Q: The target is a bacterial DUF4259 domain-containing protein.

Target sequence: MGAWGYKALESDEGLDVVGMVRDYIEHHQELTYIPLSNIVQKMKSKGFFGETIEDVDFFYDVSAMALAELYIDYLDNGEFCGHKSIHSQKQLMADEDSLAFILNYLKDIRDEMPDQYGEREMIELWRESENWLEWSSNLAYLIQRIELDISRLQQKE

Starting binder: QYTKFDAEKVKELLKNYRELTLSESSYRNYVARLEAKGWKLVEETEDEDGNPVVMMLSPKAYAAAEAGDEEELASLSKYSRVQVRGSRAAQ

A: Every structure and binding effect discussed here is a computational prediction, not a measurement.

Q: How would you describe the impact of the binder swap N29->R on binding?

A: Negative, most likely. N29, on the binder's second helix, only grazes target M1, G2, D12 and E13. Arginine rests against the first three and forms salt bridges with D12 and E13, while binder R33 gains one with E13. The charges look well matched, so the contacts don't explain the loss.

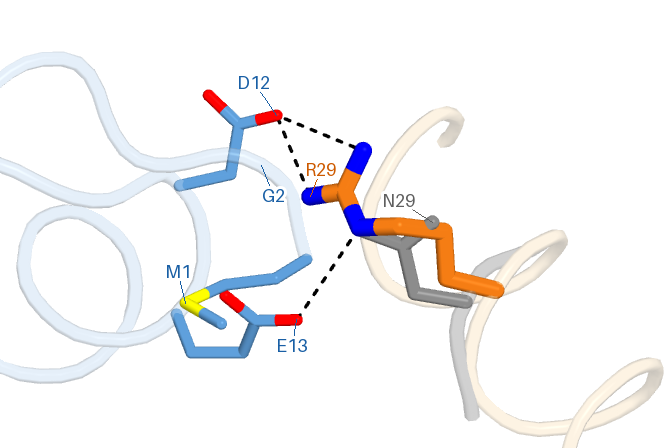
N29->R, with the old side chain gray, the new one orange, and target M1, G2, D12 and E13 blue. Here and below, any dashes link polar atoms that lie close in one sampled model; the text counts only contacts that most of the models share.

Q: Is N29->V an upgrade over the running best?

A: No, it's predicted to be a large downgrade, with no reliable bound arrangement. Valine cannot hydrogen-bond through its side chain, which probably suits target D12 and E13 poorly.

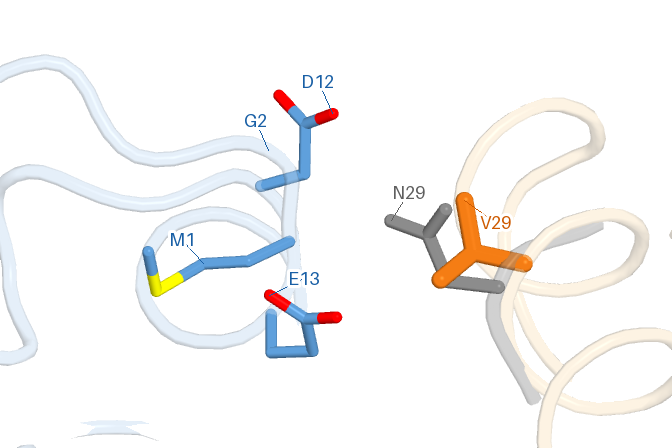
N29->V beside target M1, G2, D12 and E13.

Q: Does N29->L raise, lower or preserve binding?

A: It lowers predicted binding sharply, leaving the binder's placement uncertain. Leucine is close to asparagine in size, suggesting that lost polarity is the trouble.

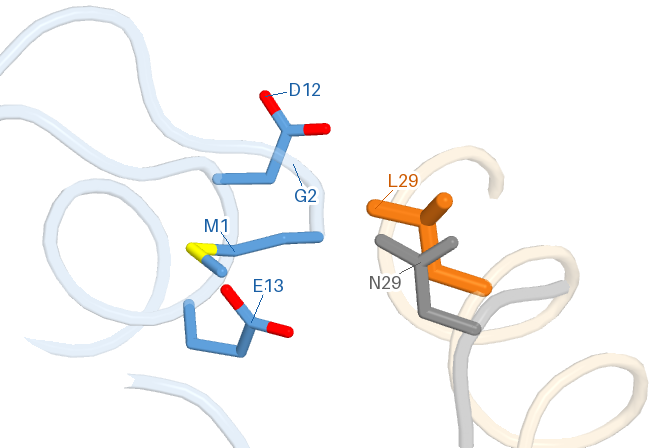
N29->L beside target M1, G2, D12 and E13.

Q: Would M56->F hurt the binder's grip?

A: No, it's expected to improve it, and this candidate becomes the running best. Neither side chain at this third-strand position keeps contact with the target. Elsewhere, binder N29 gains a hydrogen bond to target D12, and binder S77 replaces Y79 in hydrogen-bonding to target D55. Phenylalanine may act indirectly, by adjusting the binder's own packing.

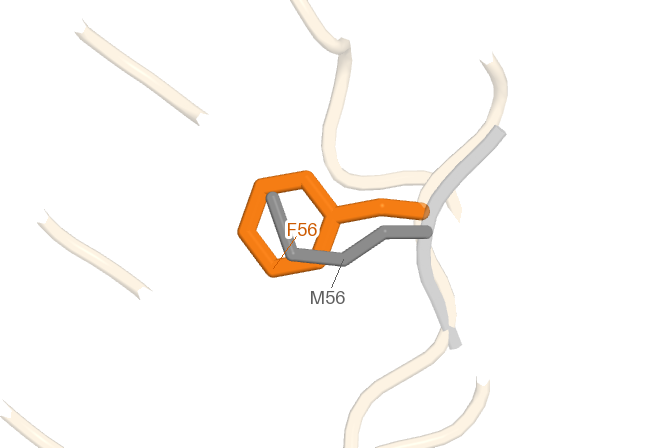
M56->F, with no target residue close enough to draw.

Q: What impact does N29->I have on binding?

A: A strongly negative one, by prediction, with no dependable docking. In the running best, N29 leans on target M1 and hydrogen-bonds to D12 and E13. Isoleucine, like valine and leucine, cannot supply those bonds, which plausibly explains the result.

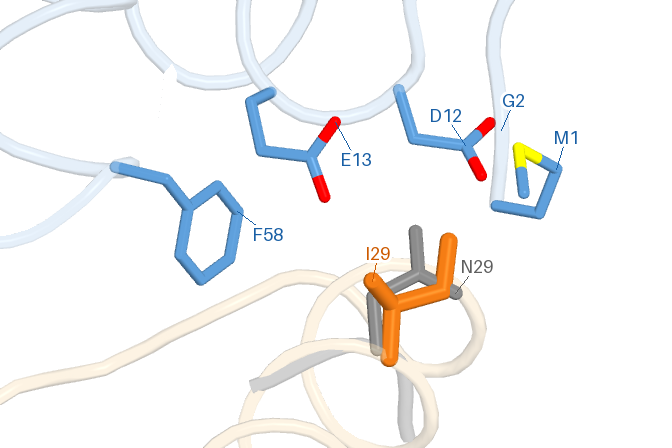
N29->I laid onto the earlier pose, with target M1, G2, D12, E13 and F58.

Q: Is W39->Y an upgrade for binding?

A: No, it's a computed downgrade. Either loop residue hydrogen-bonds to target Y117, but other contacts shift. Binder Y30 moves its packing from target F58 to D57, and binder S77 loses its bond to target D55. Binder K78 gains a salt bridge to that aspartate, and binder Y79 bonds to the backbone of target V56. Tryptophan's larger ring may support the better arrangement, though these exchanges leave the cause unclear.

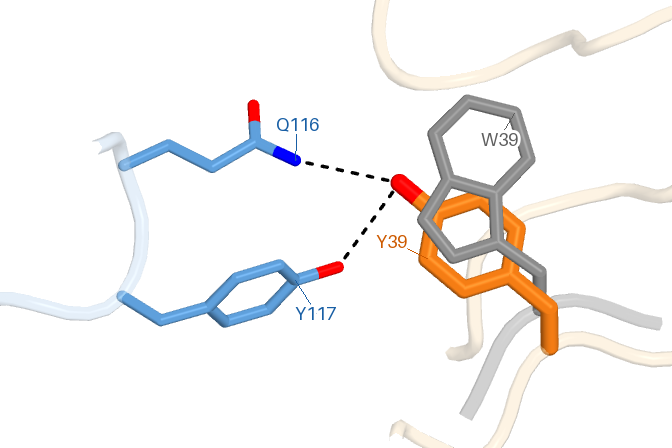
W39->Y near target Q116 and Y117.

Q: Indicate whether Q91->L raises, lowers or preserves binding.

A: It lowers modelled binding greatly. The binder's last residue brushes target G19, and leucine adds only faint contact with L15 and D16. Binder R33 gains a salt bridge to target E13, but binder R18 loses its hydrogen bonds to target Y60 and the G47 backbone, and binder Y30 leaves target F58. The cost may lie in those indirect losses.

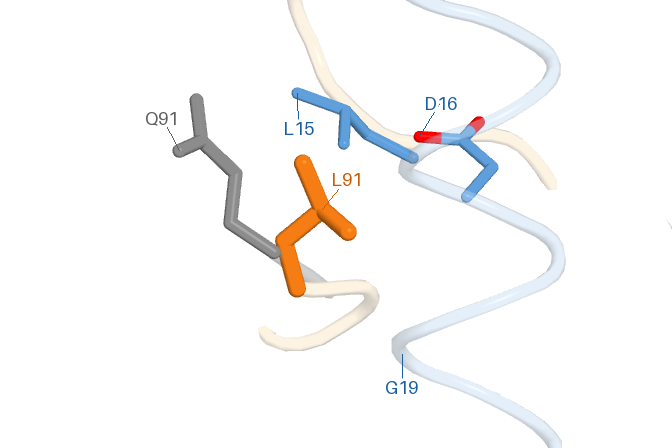
Q91->L near target L15, D16 and G19.

Q: Would R33->K hurt the binder's hold on the target?

A: Yes, it's predicted to weaken binding severely, and no convincing complex emerges. R33, on the second helix, lies against target F58, E121 and L125 and forms a salt bridge with E121. Lysine keeps the charge, so arginine's reach and broad, flat tip probably matter too.

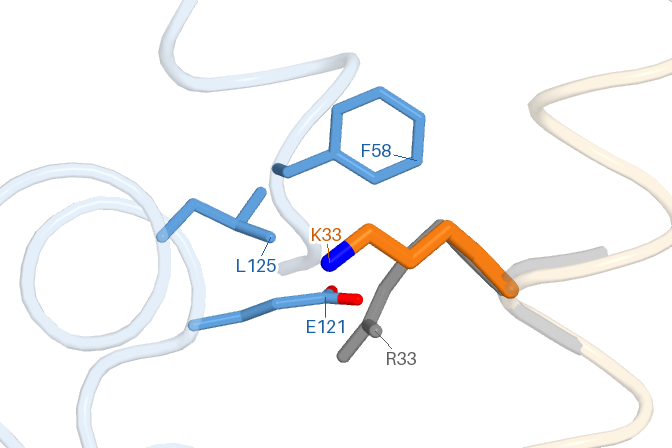
R33->K laid onto the earlier pose, with target F58, E121 and L125.

Q: How would you describe the effect of L20->K?

A: Very negative for predicted binding, with the binder's position unresolved. L20, on the first strand, nestles against target G47 and F59. Lysine would bring a charge into that nonpolar contact, where shedding its water is presumably costly.

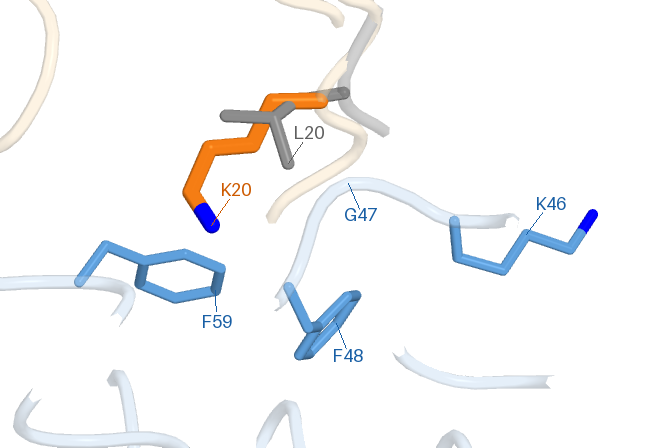
L20->K laid onto the earlier pose, with target K46, G47, F48 and F59.

Q: Is Y30->E a step up from the running best?

A: No, it's modelled as a big step down, without a trustworthy bound structure. Y30, on the second helix, hydrogen-bonds to target D57 and sits against F58 and F59. Glutamate removes the aromatic ring and probably repels D57.

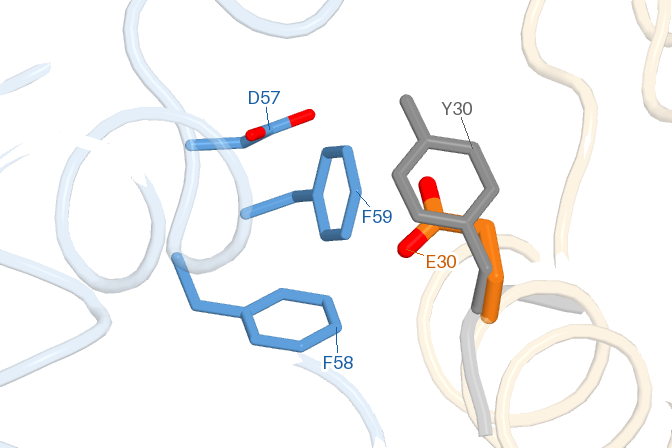
Y30->E laid onto the earlier pose, with target D57, F58 and F59.

Q: Does binding rise, fall or hold with R33->G?

A: It's expected to fall steeply. Glycine gives up arginine's contacts with target F58, E121 and L125. Binder N29 also loses its bond to target D12, while binder Y30 and K37 lose their packing against target F58 and E121, respectively. Glycine's flexibility may unsettle the helix carrying all these binder residues.

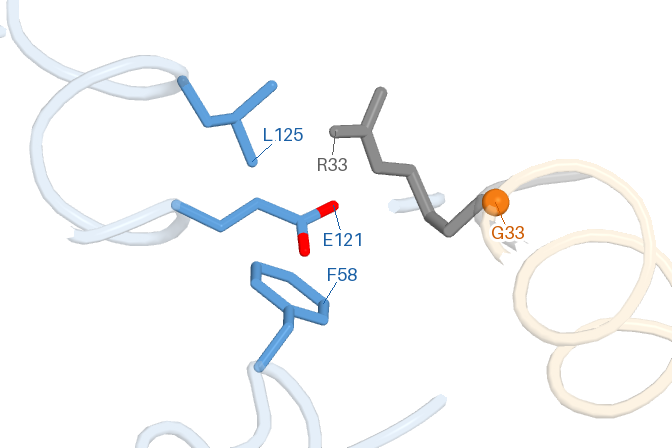
R33->G near target F58, E121 and L125.

Q: Would S77->K loosen the binder's grip?

A: Yes, computed binding is far weaker, and the docking is uncertain. This loop serine hydrogen-bonds to target D55. Lysine could pair with an aspartate in principle, but may be too long for this spot.

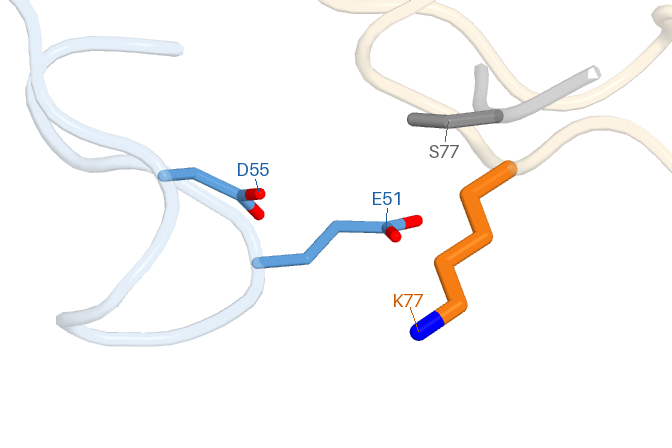
S77->K near target E51 and D55.

Q: What is the impact of N29->D?

A: Heavily negative, the predictions say, with no clear binding arrangement. Aspartate keeps asparagine's shape but replaces its hydrogen-bond donor with a negative charge, which target D12 and E13 likely repel.

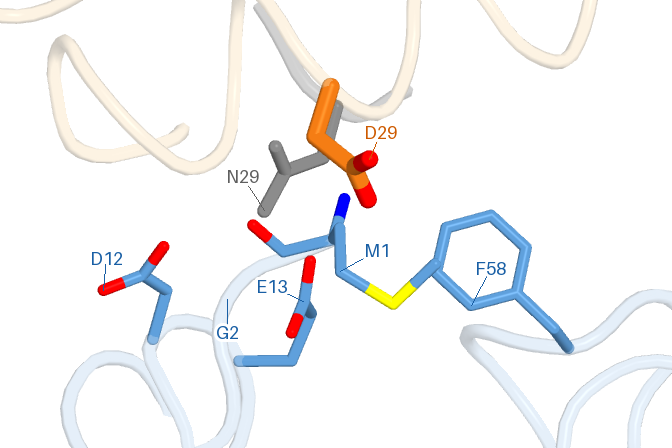
N29->D laid onto the earlier pose, with target M1, G2, D12, E13 and F58.

Q: Is R18->N an upgrade over the running best?

A: Yes, it's a predicted upgrade, and it carries forward alongside M56->F. On the first strand, asparagine keeps the hydrogen bonds to target Y60 and the G47 backbone, lies against G47 instead of Y60, and gives up the salt bridge to D57.

Binder R33 and K37 now both pair with target D57, and binder Y79 bonds to the backbone of target F49. Those gains may outweigh the accompanying losses: binder Y30 no longer engages target D57 or F58, and binder R33 stops packing against target E121, though their salt bridge remains.

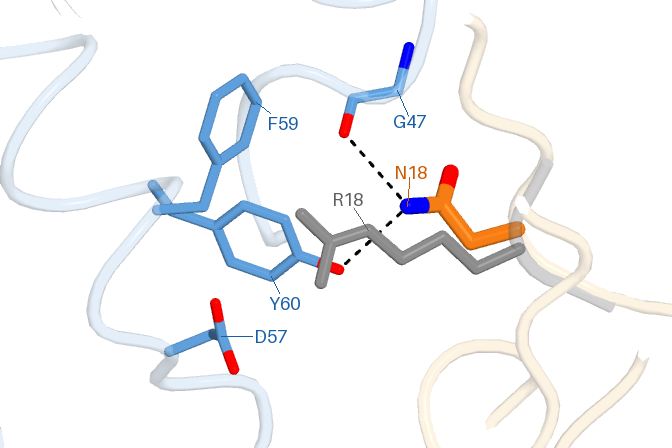
R18->N near target G47, D57, F59 and Y60.

Q: Does T21->I raise, lower or preserve binding?

A: It lowers expected binding. T21, on the first strand, skims target F48, whereas isoleucine makes no lasting target contact. So small a difference doesn't explain the result.

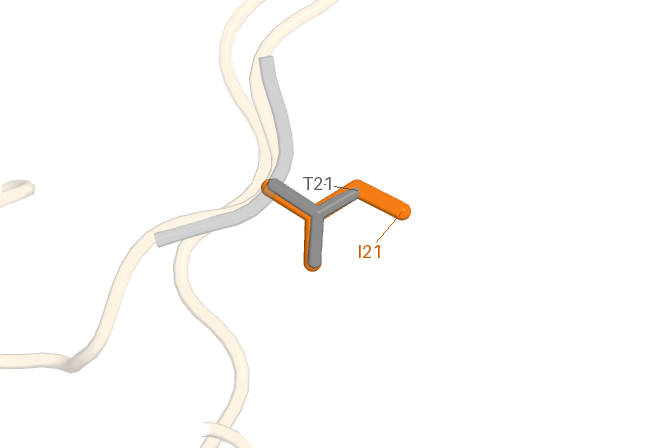
T21->I, with no target residue close enough to draw.

Q: Would N18->E hurt the binder's grip?

A: Yes, it's predicted to weaken it greatly, leaving no reliable placement. Asparagine hydrogen-bonds to target Y60 and the G47 backbone. Both asparagine and arginine can donate a hydrogen bond to a backbone carbonyl. Glutamate cannot, and its charge probably suits this acidic surface poorly.

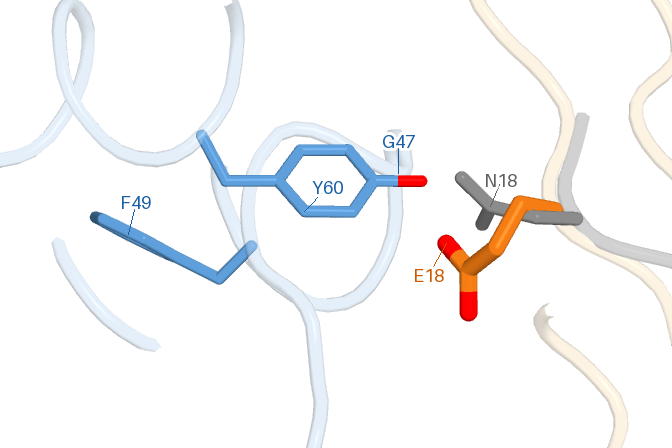
N18->E laid onto the earlier pose, with target G47, F49 and Y60.

Q: Which candidate is best overall?

A: The one carrying M56->F + R18->N. It is predicted to bind far better than the starting design, with a confidently modelled interface.

Final sequence: QYTKFDAEKVKELLKNYNELTLSESSYRNYVARLEAKGWKLVEETEDEDGNPVVMFLSPKAYAAAEAGDEEELASLSKYSRVQVRGSRAAQ

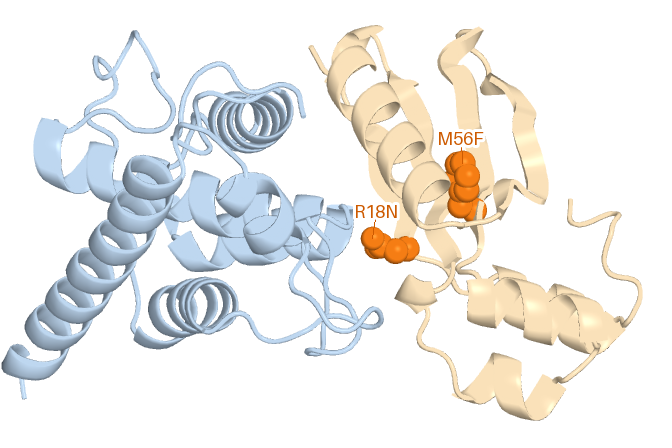
The final complex, with the target pale blue, the binder pale orange, and the side chains from M56->F + R18->N as orange spheres.

Q: What does this target want from a binder?

A: The predictions favor nonpolar contact surrounded by partners for the target's acidic residues. Binder L20, L22 and Y30 cover target F59, with L20 also reaching G47 and F48. Small polar side chains meet an acidic helical stretch: binder S23 and S26 bond to target D16, binder S25 rests on target D12, and binder N29 bonds to target D12 and E13. The binder's positive R33 and K37 pair with target D57 and E121, and R33 also reaches E13 and F58.

Binder N18 offers a compact donor to the target's G47 backbone. From the binder's loops, W39 bonds to target Y117, S77 to target D55, and Y79 to the target's F49 backbone. Phenylalanine is favored at binder position 56 despite making no steady target contact.

In the binder, the predictions argue against nonpolar residues at 29 and acidic ones at 18, 29 or 30. Positive charge alone is not enough, since lysine at 20, 33 or 77 and arginine at 29 all fare worse. They also disfavor glycine at 33, tyrosine at 39, isoleucine at 21 and leucine at 91.